# Designing an antibody against an arginine-rich face of a TrmB-type regulator

The target is the N-terminal domain of an archaeal TrmB-type transcription regulator. The site studied here poses a mixed chemical problem: it is crowded with arginines, whose positive charges call for acidic partners, yet proline, alanine and tyrosine lie among them and offer surface for greasy or aromatic side chains. A binder has to serve both. All structures and binding effects below were computed, not measured.

Target sequence: MLEAKSIICAHDHSIDFVMQCLLGIREMESDLYFALLEKPGTPNELSDRIEKSRSLIQRALQNLVAFGLAYRKPVRRARGRAYEYAAVSKDDAKKIMRKALKKWTDNIEKAIEEW

Starting antibody, variable domains only: VH: QVQLQESGPGLVAPSQSLSITCTVSGFSMEDYFINWVRQPPGKGLEWLGMILPDGDADYNSALKSRLSISKDNSKSQVFLKMNSLHTDDTARYYCARDNEDYLDYWGQGTTVTVSS VL: DIVLTQSPASLSASVGETVTITCRASGNIDDDLAWYQQKQGKSPQLLVYYADNLADGVPSRFSGSGSGTQYSLKINSLQPDDFGSYYCQHDDEWITFGGGTKLEIK

Modelled complex:
Amino acid sequence: MLEAKSIICAHDHSIDFVMQCLLGIREMESDLYFALLEKPGTPNELSDRIEKSRSLIQRALQNLVAFGLAYRKPVRRARGRAYEYAAVSKDDAKKIMRKALKKWTDNIEKAIEEW
Amino acid sequence: QVQLQESGPGLVAPSQSLSITCTVSGFSMEDYFINWVRQPPGKGLEWLGMILPDGDADYNSALKSRLSISKDNSKSQVFLKMNSLHTDDTARYYCARDNEDYLDYWGQGTTVTVSS
Amino acid sequence: DIVLTQSPASLSASVGETVTITCRASGNIDDDLAWYQQKQGKSPQLLVYYADNLADGVPSRFSGSGSGTQYSLKINSLQPDDFGSYYCQHDDEWITFGGGTKLEIK
Repeated sequence: MLEAKSIICAHDHSIDFVMQCLLGIREMESDLYFALLEKPGTPNELSDRIEKSRSLIQRALQNLVAFGLAYRKPVRRARGRAYEYAAVSKDDAKKIMRKALKKWTDNIEKAIEEW
Repeated sequence: QVQLQESGPGLVAPSQSLSITCTVSGFSMEDYFINWVRQPPGKGLEWLGMILPDGDADYNSALKSRLSISKDNSKSQVFLKMNSLHTDDTARYYCARDNEDYLDYWGQGTTVTVSS
Repeated sequence: DIVLTQSPASLSASVGETVTITCRASGNIDDDLAWYQQKQGKSPQLLVYYADNLADGVPSRFSGSGSGTQYSLKINSLQPDDFGSYYCQHDDEWITFGGGTKLEIK
């Protein structure tokens, strides 16, 4: 089997690298997904848990939601109100990643076909 | 398209009650907090309170005894009621959607004048 | 109970100038600060959230900055449409607004 050096997603089979490569998310976002999969949290709770600024956490959460990897619900906390984020299941994340892979390969196949 | 629209009485007498309806579209009230904010003529913004998806509400402590916020999810409506009106309650009243500690969409507001 | 103090209360400037509006909090608010623009007779509109994030559709000539207790909104190359009132906002147990800054054409 020929190993293609120019295919970045094929270099590393760790799930965090594959997720970053297929979905175009950053290391911070994949790390946050797995942290949420372990335990849901509000941006303040996640900022404390991960030891990153609230602003950085908020941006990463917005990106995860945009990719469909996380969701949130309004909740009450002792300090008033917040949104609690949770990761979608591993099975749902796999579906998202497989859909992205199919889109990638279909686009490449189309370009080859039309040459 | 996210939209909020306020509807209120316009003119109300002192000591009476004010009722304002906020009708929302383009999002679910189960997913967001809705806030009420007012602005007296020529003055700044004052937060009145907000309602949670489950119908629980928080209020500005200075006004809490006179305020009630409720909603009807089936009609996509949030209601503000204020009792014992004073002329100082004359203002433009807004509803606004909360998104992570900031108000990303506002209604156009409705003016309520408290006068005899 | 956080108090937000905006300065200046009013400001006159010409089209093309750069202006800076400040918001000082009575205690550390950890970047939990938003900026709103309100044009005459209109509703407030979100400009900046979490101190330095531009809301969608806001021109890049607007920028927020600051930390701790001191925050600023900067408007580069003023346009005619930028004149109006500006409010900062913090959210703790409840929402608090600054007193506002009126930006007028010189």

HC and LC mark the antibody's heavy and light chains; residues without either label belong to the target. Numbering runs sequentially along each chain.

In the starting model, HC Phe33 lay against Pro74, Arg81, Ala82 and Tyr83. HC Asp56 and Asp58 formed salt bridges with Arg76, and HC Asp98 and LC Asp91 did so with Arg81. HC Glu100 and Asp101 paired with Arg54. Each variant below was compared with the parent, the best design so far.

## 1. HC Asp98 and Glu100

The changes were HC p.Asp98Lys and HC p.Glu100Asp, both in CDR-H3. Asp98 held Arg81 in a salt bridge; Glu100 bridged Arg54 and Arg72 and touched Gln58, Tyr83 and Tyr85.

Predicted binding was weaker, so the parent stayed. Lys98 kept only its backbone hydrogen bond to Tyr83, while Asp100 held Arg72 but lost Arg54. A likely reason is that lysine put positive charge where the arginine had been neutralized.

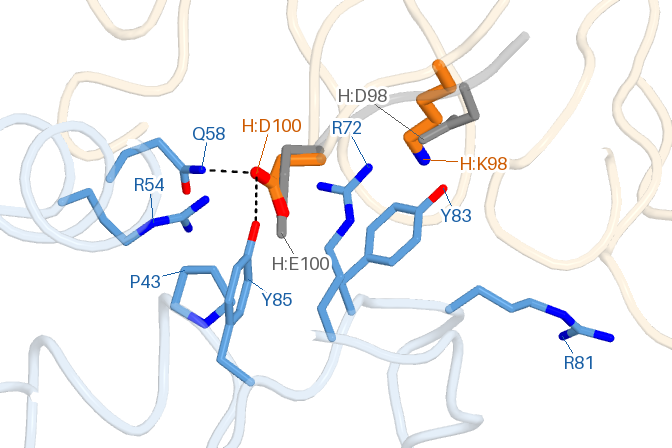
HC p.Glu100Asp and p.Asp98Lys near Arg54, Arg72, Arg81 and Tyr83, with the old side chains gray, the new ones orange and the target's residues blue. Each close-up shows one of several predicted models, with close polar atoms joined by dashes; only those that persist from model to model count as bonds in the text.

## 2. HC Pro53 and Asp56

In CDR-H2, HC p.Pro53Phe and HC p.Asp56Trp were made together. Pro53 rested on Pro74, and Asp56 formed a salt bridge with Arg76.

The pair was expected to make little difference, and the parent was kept. Phe53 reached Val75 as well as Pro74, and Trp56 lay against Arg76. HC Asp58 let go of Arg76, but HC Asp54 picked it up, which may be why the loss of one acid cost so little.

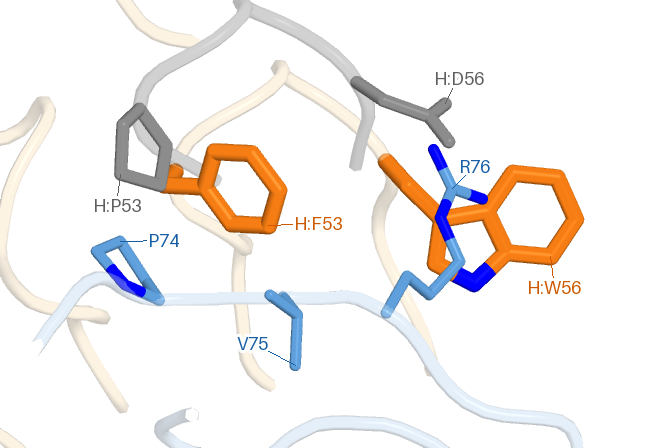
HC p.Pro53Phe and p.Asp56Trp beside Pro74, Val75 and Arg76.

## 3. HC Tyr32 and Tyr102

This variant carried HC p.Tyr32Ser in CDR-H1 and HC p.Tyr102Ile in CDR-H3. Tyr32 grazed Arg72, Pro74 and Tyr83; Tyr102 made slight contact with Gln62.

The changes were expected to hurt, and the parent stood. Ser32 no longer reached Arg72, and Ile102 had no lasting contact. HC Glu100 also lost its salt bridge with Arg54. Losing two aromatic side chains probably loosened this edge, though the pair cannot be separated.

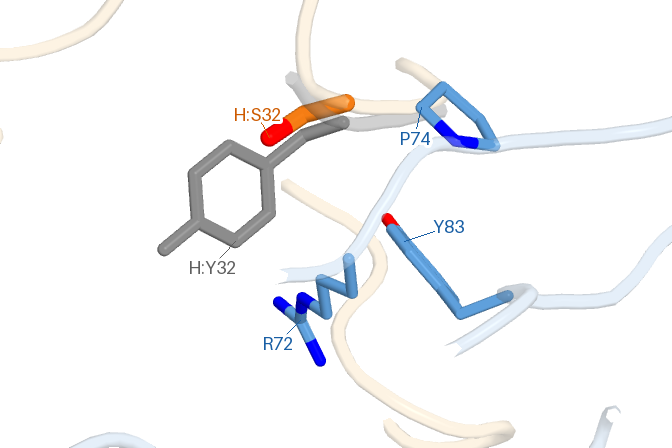
HC p.Tyr32Ser near Arg72, Pro74 and Tyr83.

## 4. HC Asp31 and Phe33

Two CDR-H1 changes came next, HC p.Asp31Trp and HC p.Phe33Leu. Asp31 only skimmed Pro74 and Tyr83, while Phe33 covered Pro74, Arg81, Ala82 and Tyr83.

Predicted binding was essentially unchanged, and the parent was retained. Trp31 settled on Arg72 and Lys73. Leu33 kept Pro74 and Tyr83 but gave up Arg81 and Ala82. Leucine is still greasy, which may explain why it was tolerated in this company.

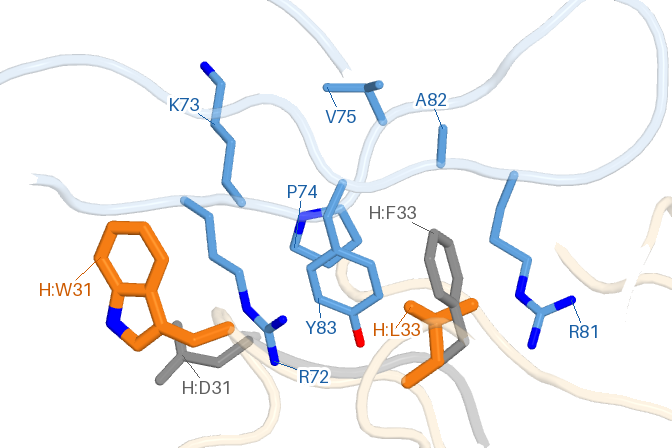
HC p.Phe33Leu and p.Asp31Trp near Arg72, Lys73, Pro74 and Tyr83.

## 5. HC Tyr32 and Phe33

The same loop received HC p.Tyr32Phe and HC p.Phe33Asp. In the parent, Tyr32 sat at the edge of the site and Phe33 at its greasy patch.

Predicted binding was much weaker, and the parent did not change. The model gave no reliable placement for the variant, so its contacts cannot be read. Asp33 probably suited the patch badly, being charged and far less greasy than phenylalanine.

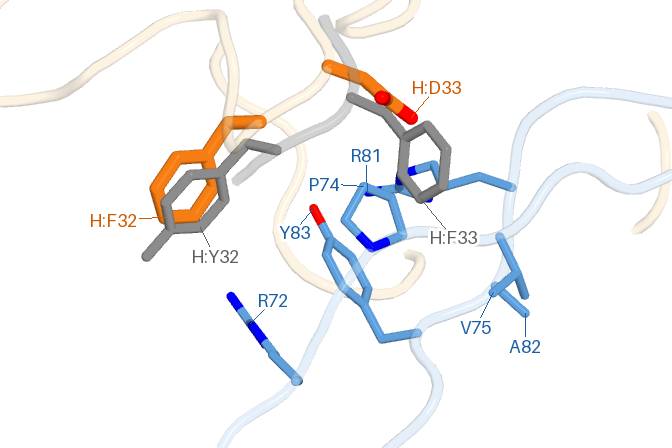
HC p.Phe33Asp and p.Tyr32Phe near Pro74, Arg81, Ala82 and Tyr83.

## 6. LC Glu93 and Trp94

Attention moved to CDR-L3, with LC p.Glu93Pro and LC p.Trp94Tyr. Glu93 lightly touched Arg79, and Trp94 had no lasting contact.

The variant was expected to help, and it became the new parent with both changes. Pro93 lay against Arg79 and its backbone formed a hydrogen bond to Arg81; Tyr94 still had no steady partner. The added contacts at position 93 are a plausible source of the gain, but the changes were not tested apart.

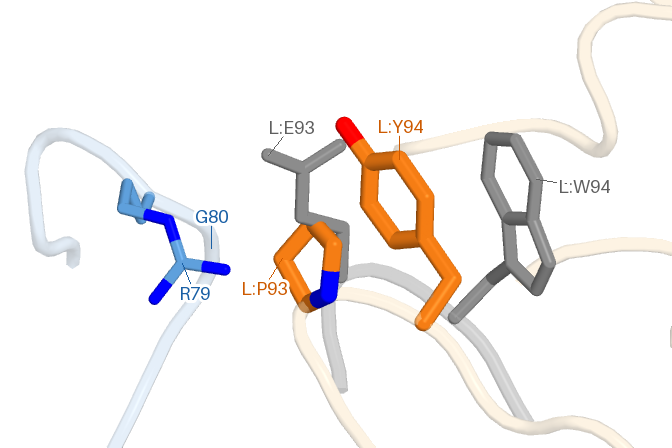
LC p.Glu93Pro and p.Trp94Tyr near Arg79 and Gly80.

## 7. HC Asn99 and Glu100

Here HC p.Asn99Asp joined HC p.Glu100Asp in CDR-H3. Asn99 had a hydrogen bond to Arg72, and Glu100 bridged Arg54 and Arg72.

No real change in binding was predicted, and the parent stayed. Asp99 formed a salt bridge with Arg72. Asp100 kept Arg72, Tyr83 and Tyr85 but lost Arg54. One ionic contact gained and one lost may roughly have balanced.

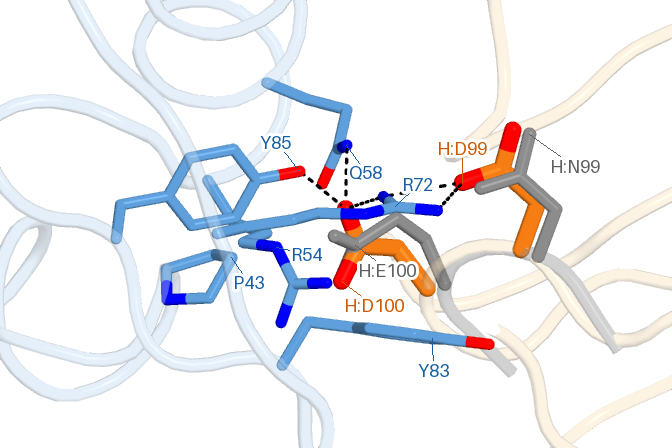
HC p.Glu100Asp and p.Asn99Asp near Arg54, Gln58, Arg72 and Tyr85.

## 8. HC Asp56 and LC Tyr50

One change fell on each chain: HC p.Asp56Tyr in CDR-H2 and LC p.Tyr50His in CDR-L2. Asp56 bridged Arg76; LC Tyr50 touched Arg54 and Gln58.

The pair was expected to hurt, leaving the parent in place. Tyr56 lay on Arg76 without a charge to offer, and HC Asp58 lost its bridge to the same arginine. LC His50 kept Gln58 but not Arg54. Leaving Arg76 without an acidic partner is a likely cost.

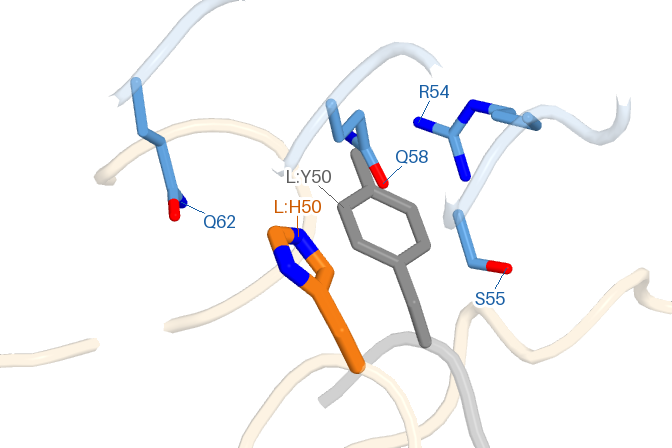
LC p.Tyr50His near Arg54, Ser55, Gln58 and Gln62.

## 9. HC Tyr32 and Leu52

This variant combined HC p.Tyr32Val with HC p.Leu52Met. Tyr32 made only light contacts, and Leu52, in CDR-H2, lay against Arg76.

Weaker binding was predicted, so the parent held. Val32 brushed the same three residues as tyrosine, and Met52 even added Val75. LC Pro93 lost its backbone hydrogen bond to Arg81, but the contacts do not clearly explain the result.

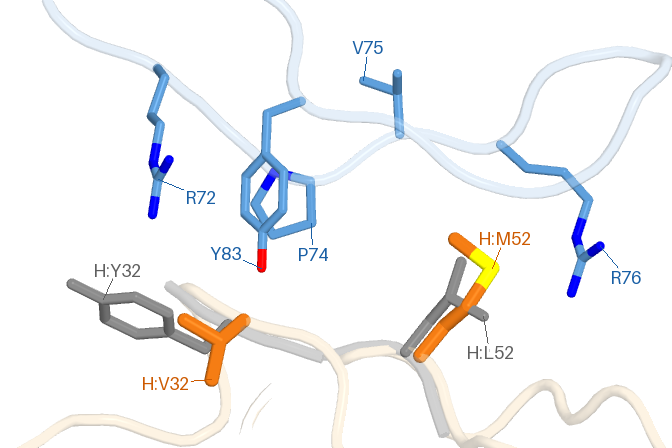
HC p.Leu52Met and p.Tyr32Val near Arg72, Pro74, Val75 and Arg76.

## 10. HC Asn99 and LC Ile95

HC p.Asn99Ala in CDR-H3 was paired with LC p.Ile95Phe in CDR-L3. Asn99 had a hydrogen bond to Arg72; LC Ile95 skimmed Arg81.

Predicted binding was stronger, and both changes passed into the new parent. Ala99 reached Arg72 through its backbone, and LC Phe95 touched Arg81 as lightly as before. Nearby, HC Glu100 gained a hydrogen bond to Gln58 and HC Tyr102 one to Gln62. These may have helped, but neither change can be credited alone.

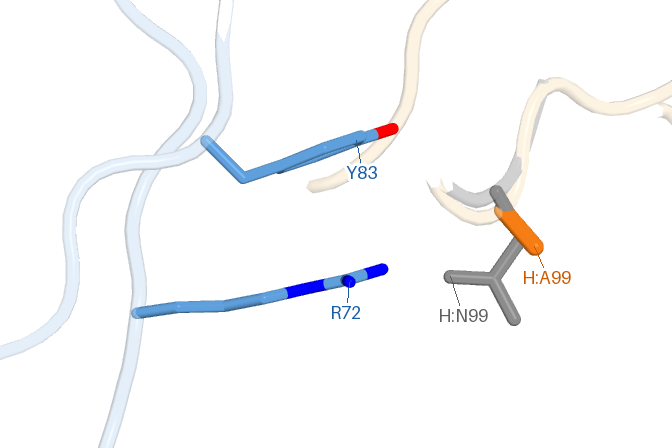
HC p.Asn99Ala near Arg72 and Tyr83.

## 11. HC Asp31 and Pro53

The changes were HC p.Asp31Phe and HC p.Pro53Val. Asp31 skimmed Pro74 and Tyr83, and Pro53 rested on Pro74.

This variant was expected to hurt badly, and the parent remained. Yet Phe31 and Val53 touched the same residues as before. HC Phe33 lost Ala82, and HC Ala99 lost its backbone hydrogen bond to Arg72. Those shifts seem too small to account for the size of the drop.

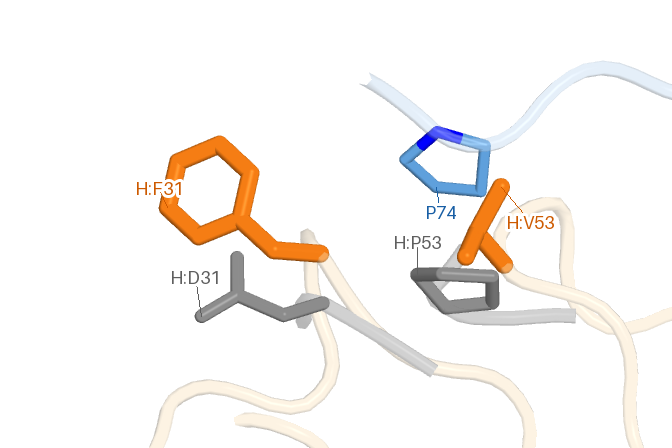
HC p.Asp31Phe and p.Pro53Val near Pro74.

## 12. HC Phe33 and Leu52

HC p.Phe33Ser and HC p.Leu52Lys were made together. Phe33 covered the greasy patch, and Leu52 lay against Arg76.

Predicted binding was far weaker, and the parent was kept. No trustworthy placement emerged, so new contacts cannot be described. Serine is small and polar, and probably could not replace phenylalanine's greasy surface.

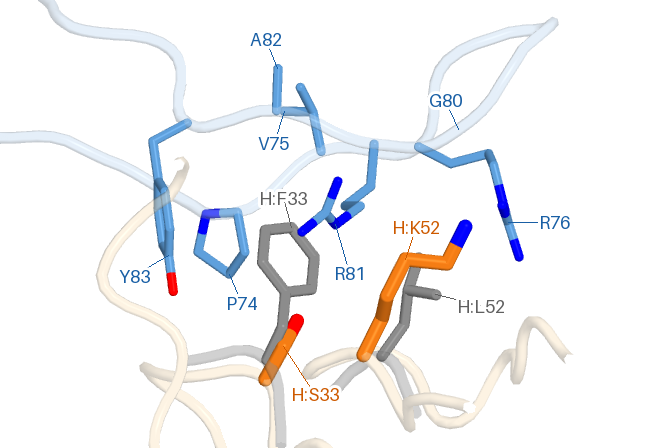
HC p.Phe33Ser and p.Leu52Lys near Pro74, Arg76, Arg81 and Tyr83, with the variant laid onto the earlier design's pose.

## 13. HC Pro53 and LC Asp91

This variant had HC p.Pro53Ile and LC p.Asp91Ser. Pro53 rested on Pro74, while LC Asp91, in CDR-L3, formed a salt bridge with Arg81.

Binding was predicted to weaken, and the parent stayed. Ile53 still met Pro74, but LC Ser91 offered Arg81 only a hydrogen bond. Losing that negative charge is a reasonable partial explanation.

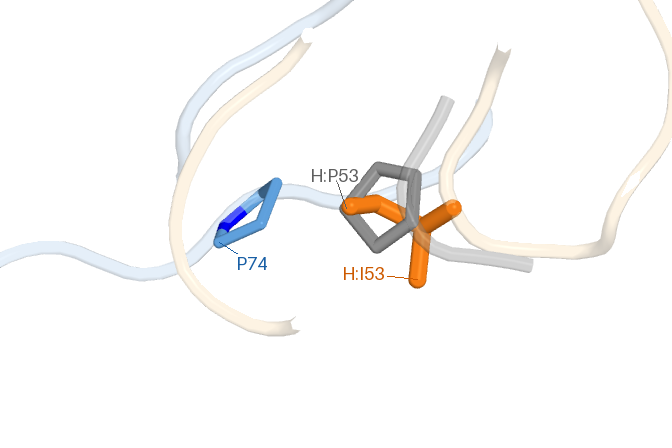
HC p.Pro53Ile near Pro74, with the old binder laid onto the new pose.

## 14. HC Tyr32 and Asp58

HC p.Tyr32Ala accompanied HC p.Asp58Thr. Tyr32 grazed Arg72, Pro74 and Tyr83; Asp58 bridged Arg76.

A large loss of binding was predicted, and the parent did not move. Ala32 lost Arg72, and Thr58 had no steady contact. HC Asp54 took over Arg76, while HC Glu100 exchanged Arg72 for Arg54. Removing an acid from this positive face probably hurt, but the pair leaves its share unknown.

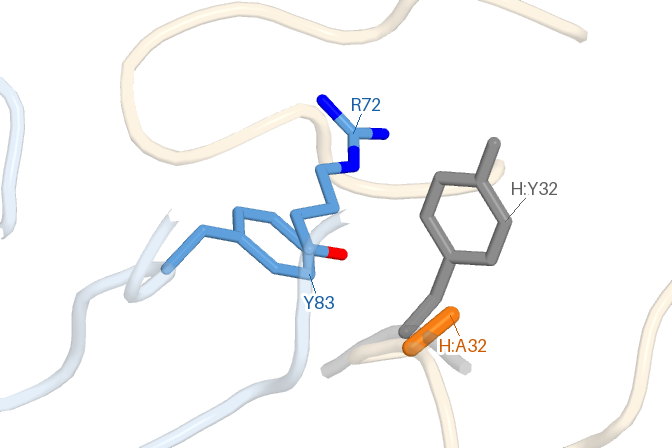
HC p.Tyr32Ala near Arg72 and Tyr83.

## 15. HC Leu52 and LC Phe95

The changes were HC p.Leu52Tyr and LC p.Phe95Asn. Leu52 lay against Arg76, and LC Phe95 lightly touched Arg81.

The variant was expected to hurt severely, so the parent stood. Tyr52 gained a hydrogen bond to Arg76 and contact with Arg81; LC Asn95 still only skimmed Arg81. Meanwhile HC Asp58 lost its salt bridge with Arg76, a loss the new contacts may not have repaid.

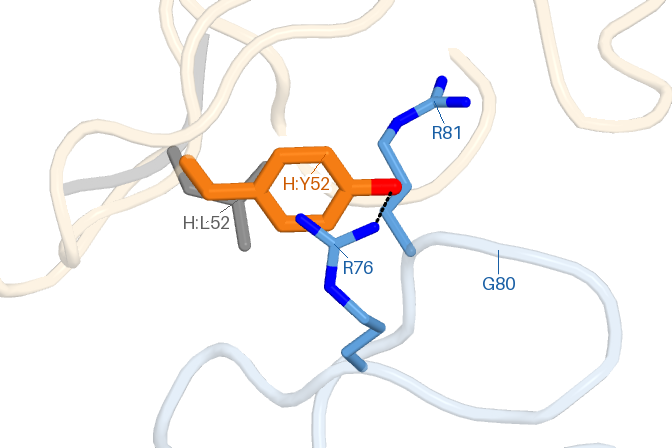
HC p.Leu52Tyr near Arg76, Gly80 and Arg81.

## 16. HC Tyr102 and LC Asn53

HC p.Tyr102Arg in CDR-H3 came with LC p.Asn53Met in CDR-L2. Tyr102 had a hydrogen bond to Gln62, and LC Asn53 one to Arg59.

Predicted binding was stronger, and the variant became the parent with both changes. Arg102 sat near Arg72, a pairing of like charges, and LC Met53 only brushed Arg59 and Gln62. HC Asp101 gained a hydrogen bond to Gln58, and LC Asp31 met Ser55. The contacts do not readily explain the improvement.

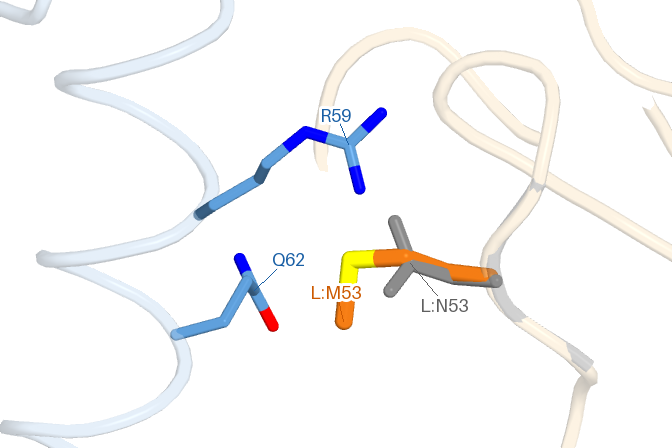
LC p.Asn53Met near Arg59 and Gln62, with the old binder laid onto the new pose.

## 17. HC Tyr32 and LC Tyr49

This variant joined HC p.Tyr32Gln to LC p.Tyr49Arg, a framework change. HC Tyr32 made light contacts, as did LC Tyr49 with Gln62.

Predicted binding was much weaker, and the parent stayed. Gln32 formed a hydrogen bond to Tyr83 and LC Arg49 one to Gln62, but HC Glu100 left Tyr83 and Tyr85 for Arg72. The lost aromatic contacts may have outweighed the new polar ones.

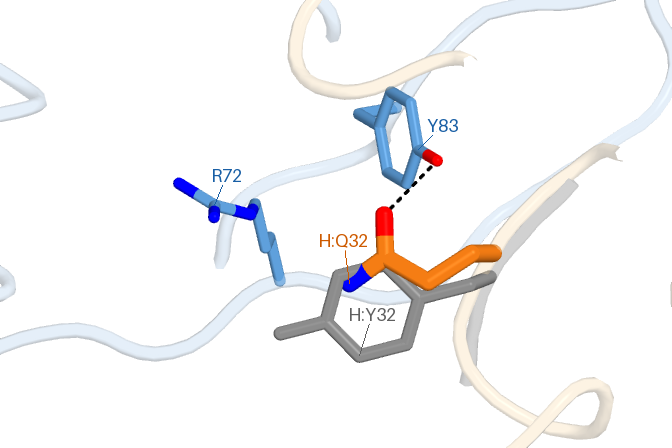
HC p.Tyr32Gln near Arg72 and Tyr83.

## 18. HC Phe33 and Leu52

HC p.Phe33Gly and HC p.Leu52Ile were tried together. Phe33 covered Pro74, Arg81, Ala82 and Tyr83; Leu52 lay against Arg76.

The pair was expected to hurt greatly, and the parent was unchanged. The variant had no dependable placement, so its contacts stay unknown. Glycine has no side chain with which to cover the greasy patch, a probable cause of much of the loss.

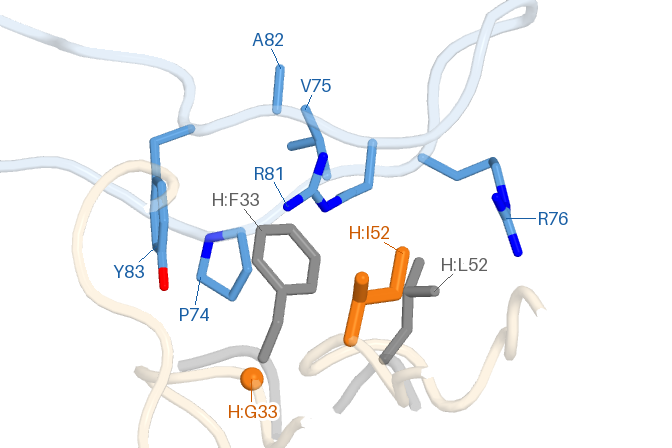
HC p.Phe33Gly and p.Leu52Ile near Pro74, Arg76, Ala82 and Tyr83, with the variant laid onto the earlier design's pose.

## The final design

The overall best was the variant from section 16, predicted to bind far more strongly than the starting antibody. It carried HC p.Asn99Ala and p.Tyr102Arg, with LC p.Asn53Met, p.Glu93Pro, p.Trp94Tyr and p.Ile95Phe. Whether it truly binds is unknown.

Final antibody: VH: QVQLQESGPGLVAPSQSLSITCTVSGFSMEDYFINWVRQPPGKGLEWLGMILPDGDADYNSALKSRLSISKDNSKSQVFLKMNSLHTDDTARYYCARDAEDRLDYWGQGTTVTVSS VL: DIVLTQSPASLSASVGETVTITCRASGNIDDDLAWYQQKQGKSPQLLVYYADMLADGVPSRFSGSGSGTQYSLKINSLQPDDFGSYYCQHDDPYFTFGGGTKLEIK

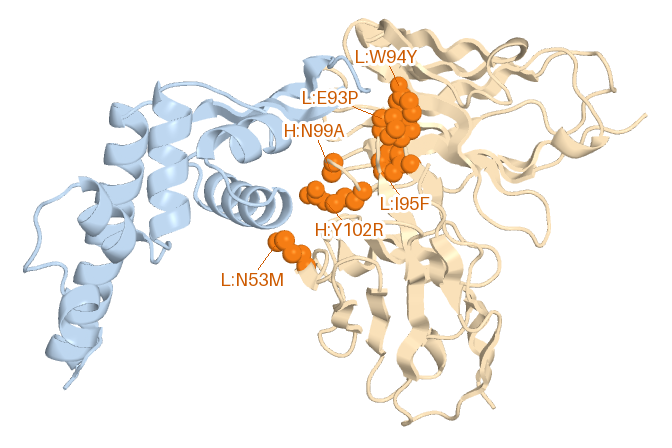
The whole final complex, with the target pale blue, the binder pale orange and the side chains that differ from the start shown as orange spheres.

## What this target wants from a binder

The predictions favored a large greasy side chain at HC 33, against Pro74, Ala82 and Tyr83. Phenylalanine served throughout; leucine was tolerated beside another change, while variants with aspartate, serine or glycine fell far behind. Leucine at HC 52 and tyrosine at HC 32 also looked worth keeping, though every replacement there was tested in a pair.

Around this patch, the arginines favored acids: HC Asp56 and Asp58 for Arg76, HC Asp98 and LC Asp91 for Arg81, and HC Asp101 for Arg54. Single acids were sometimes replaceable, as when HC Asp54 took over Arg76. HC 100 accepted aspartate for glutamate in one pair but not in another.

HC 99 was more forgiving, and LC 93 favored proline, again within a pair. The predictions advised against small or polar side chains at HC 33, and against giving up acids that hold arginines. Added positive charge deserves caution, but not a ban: HC Lys98 came with a loss, HC Arg102 with a gain.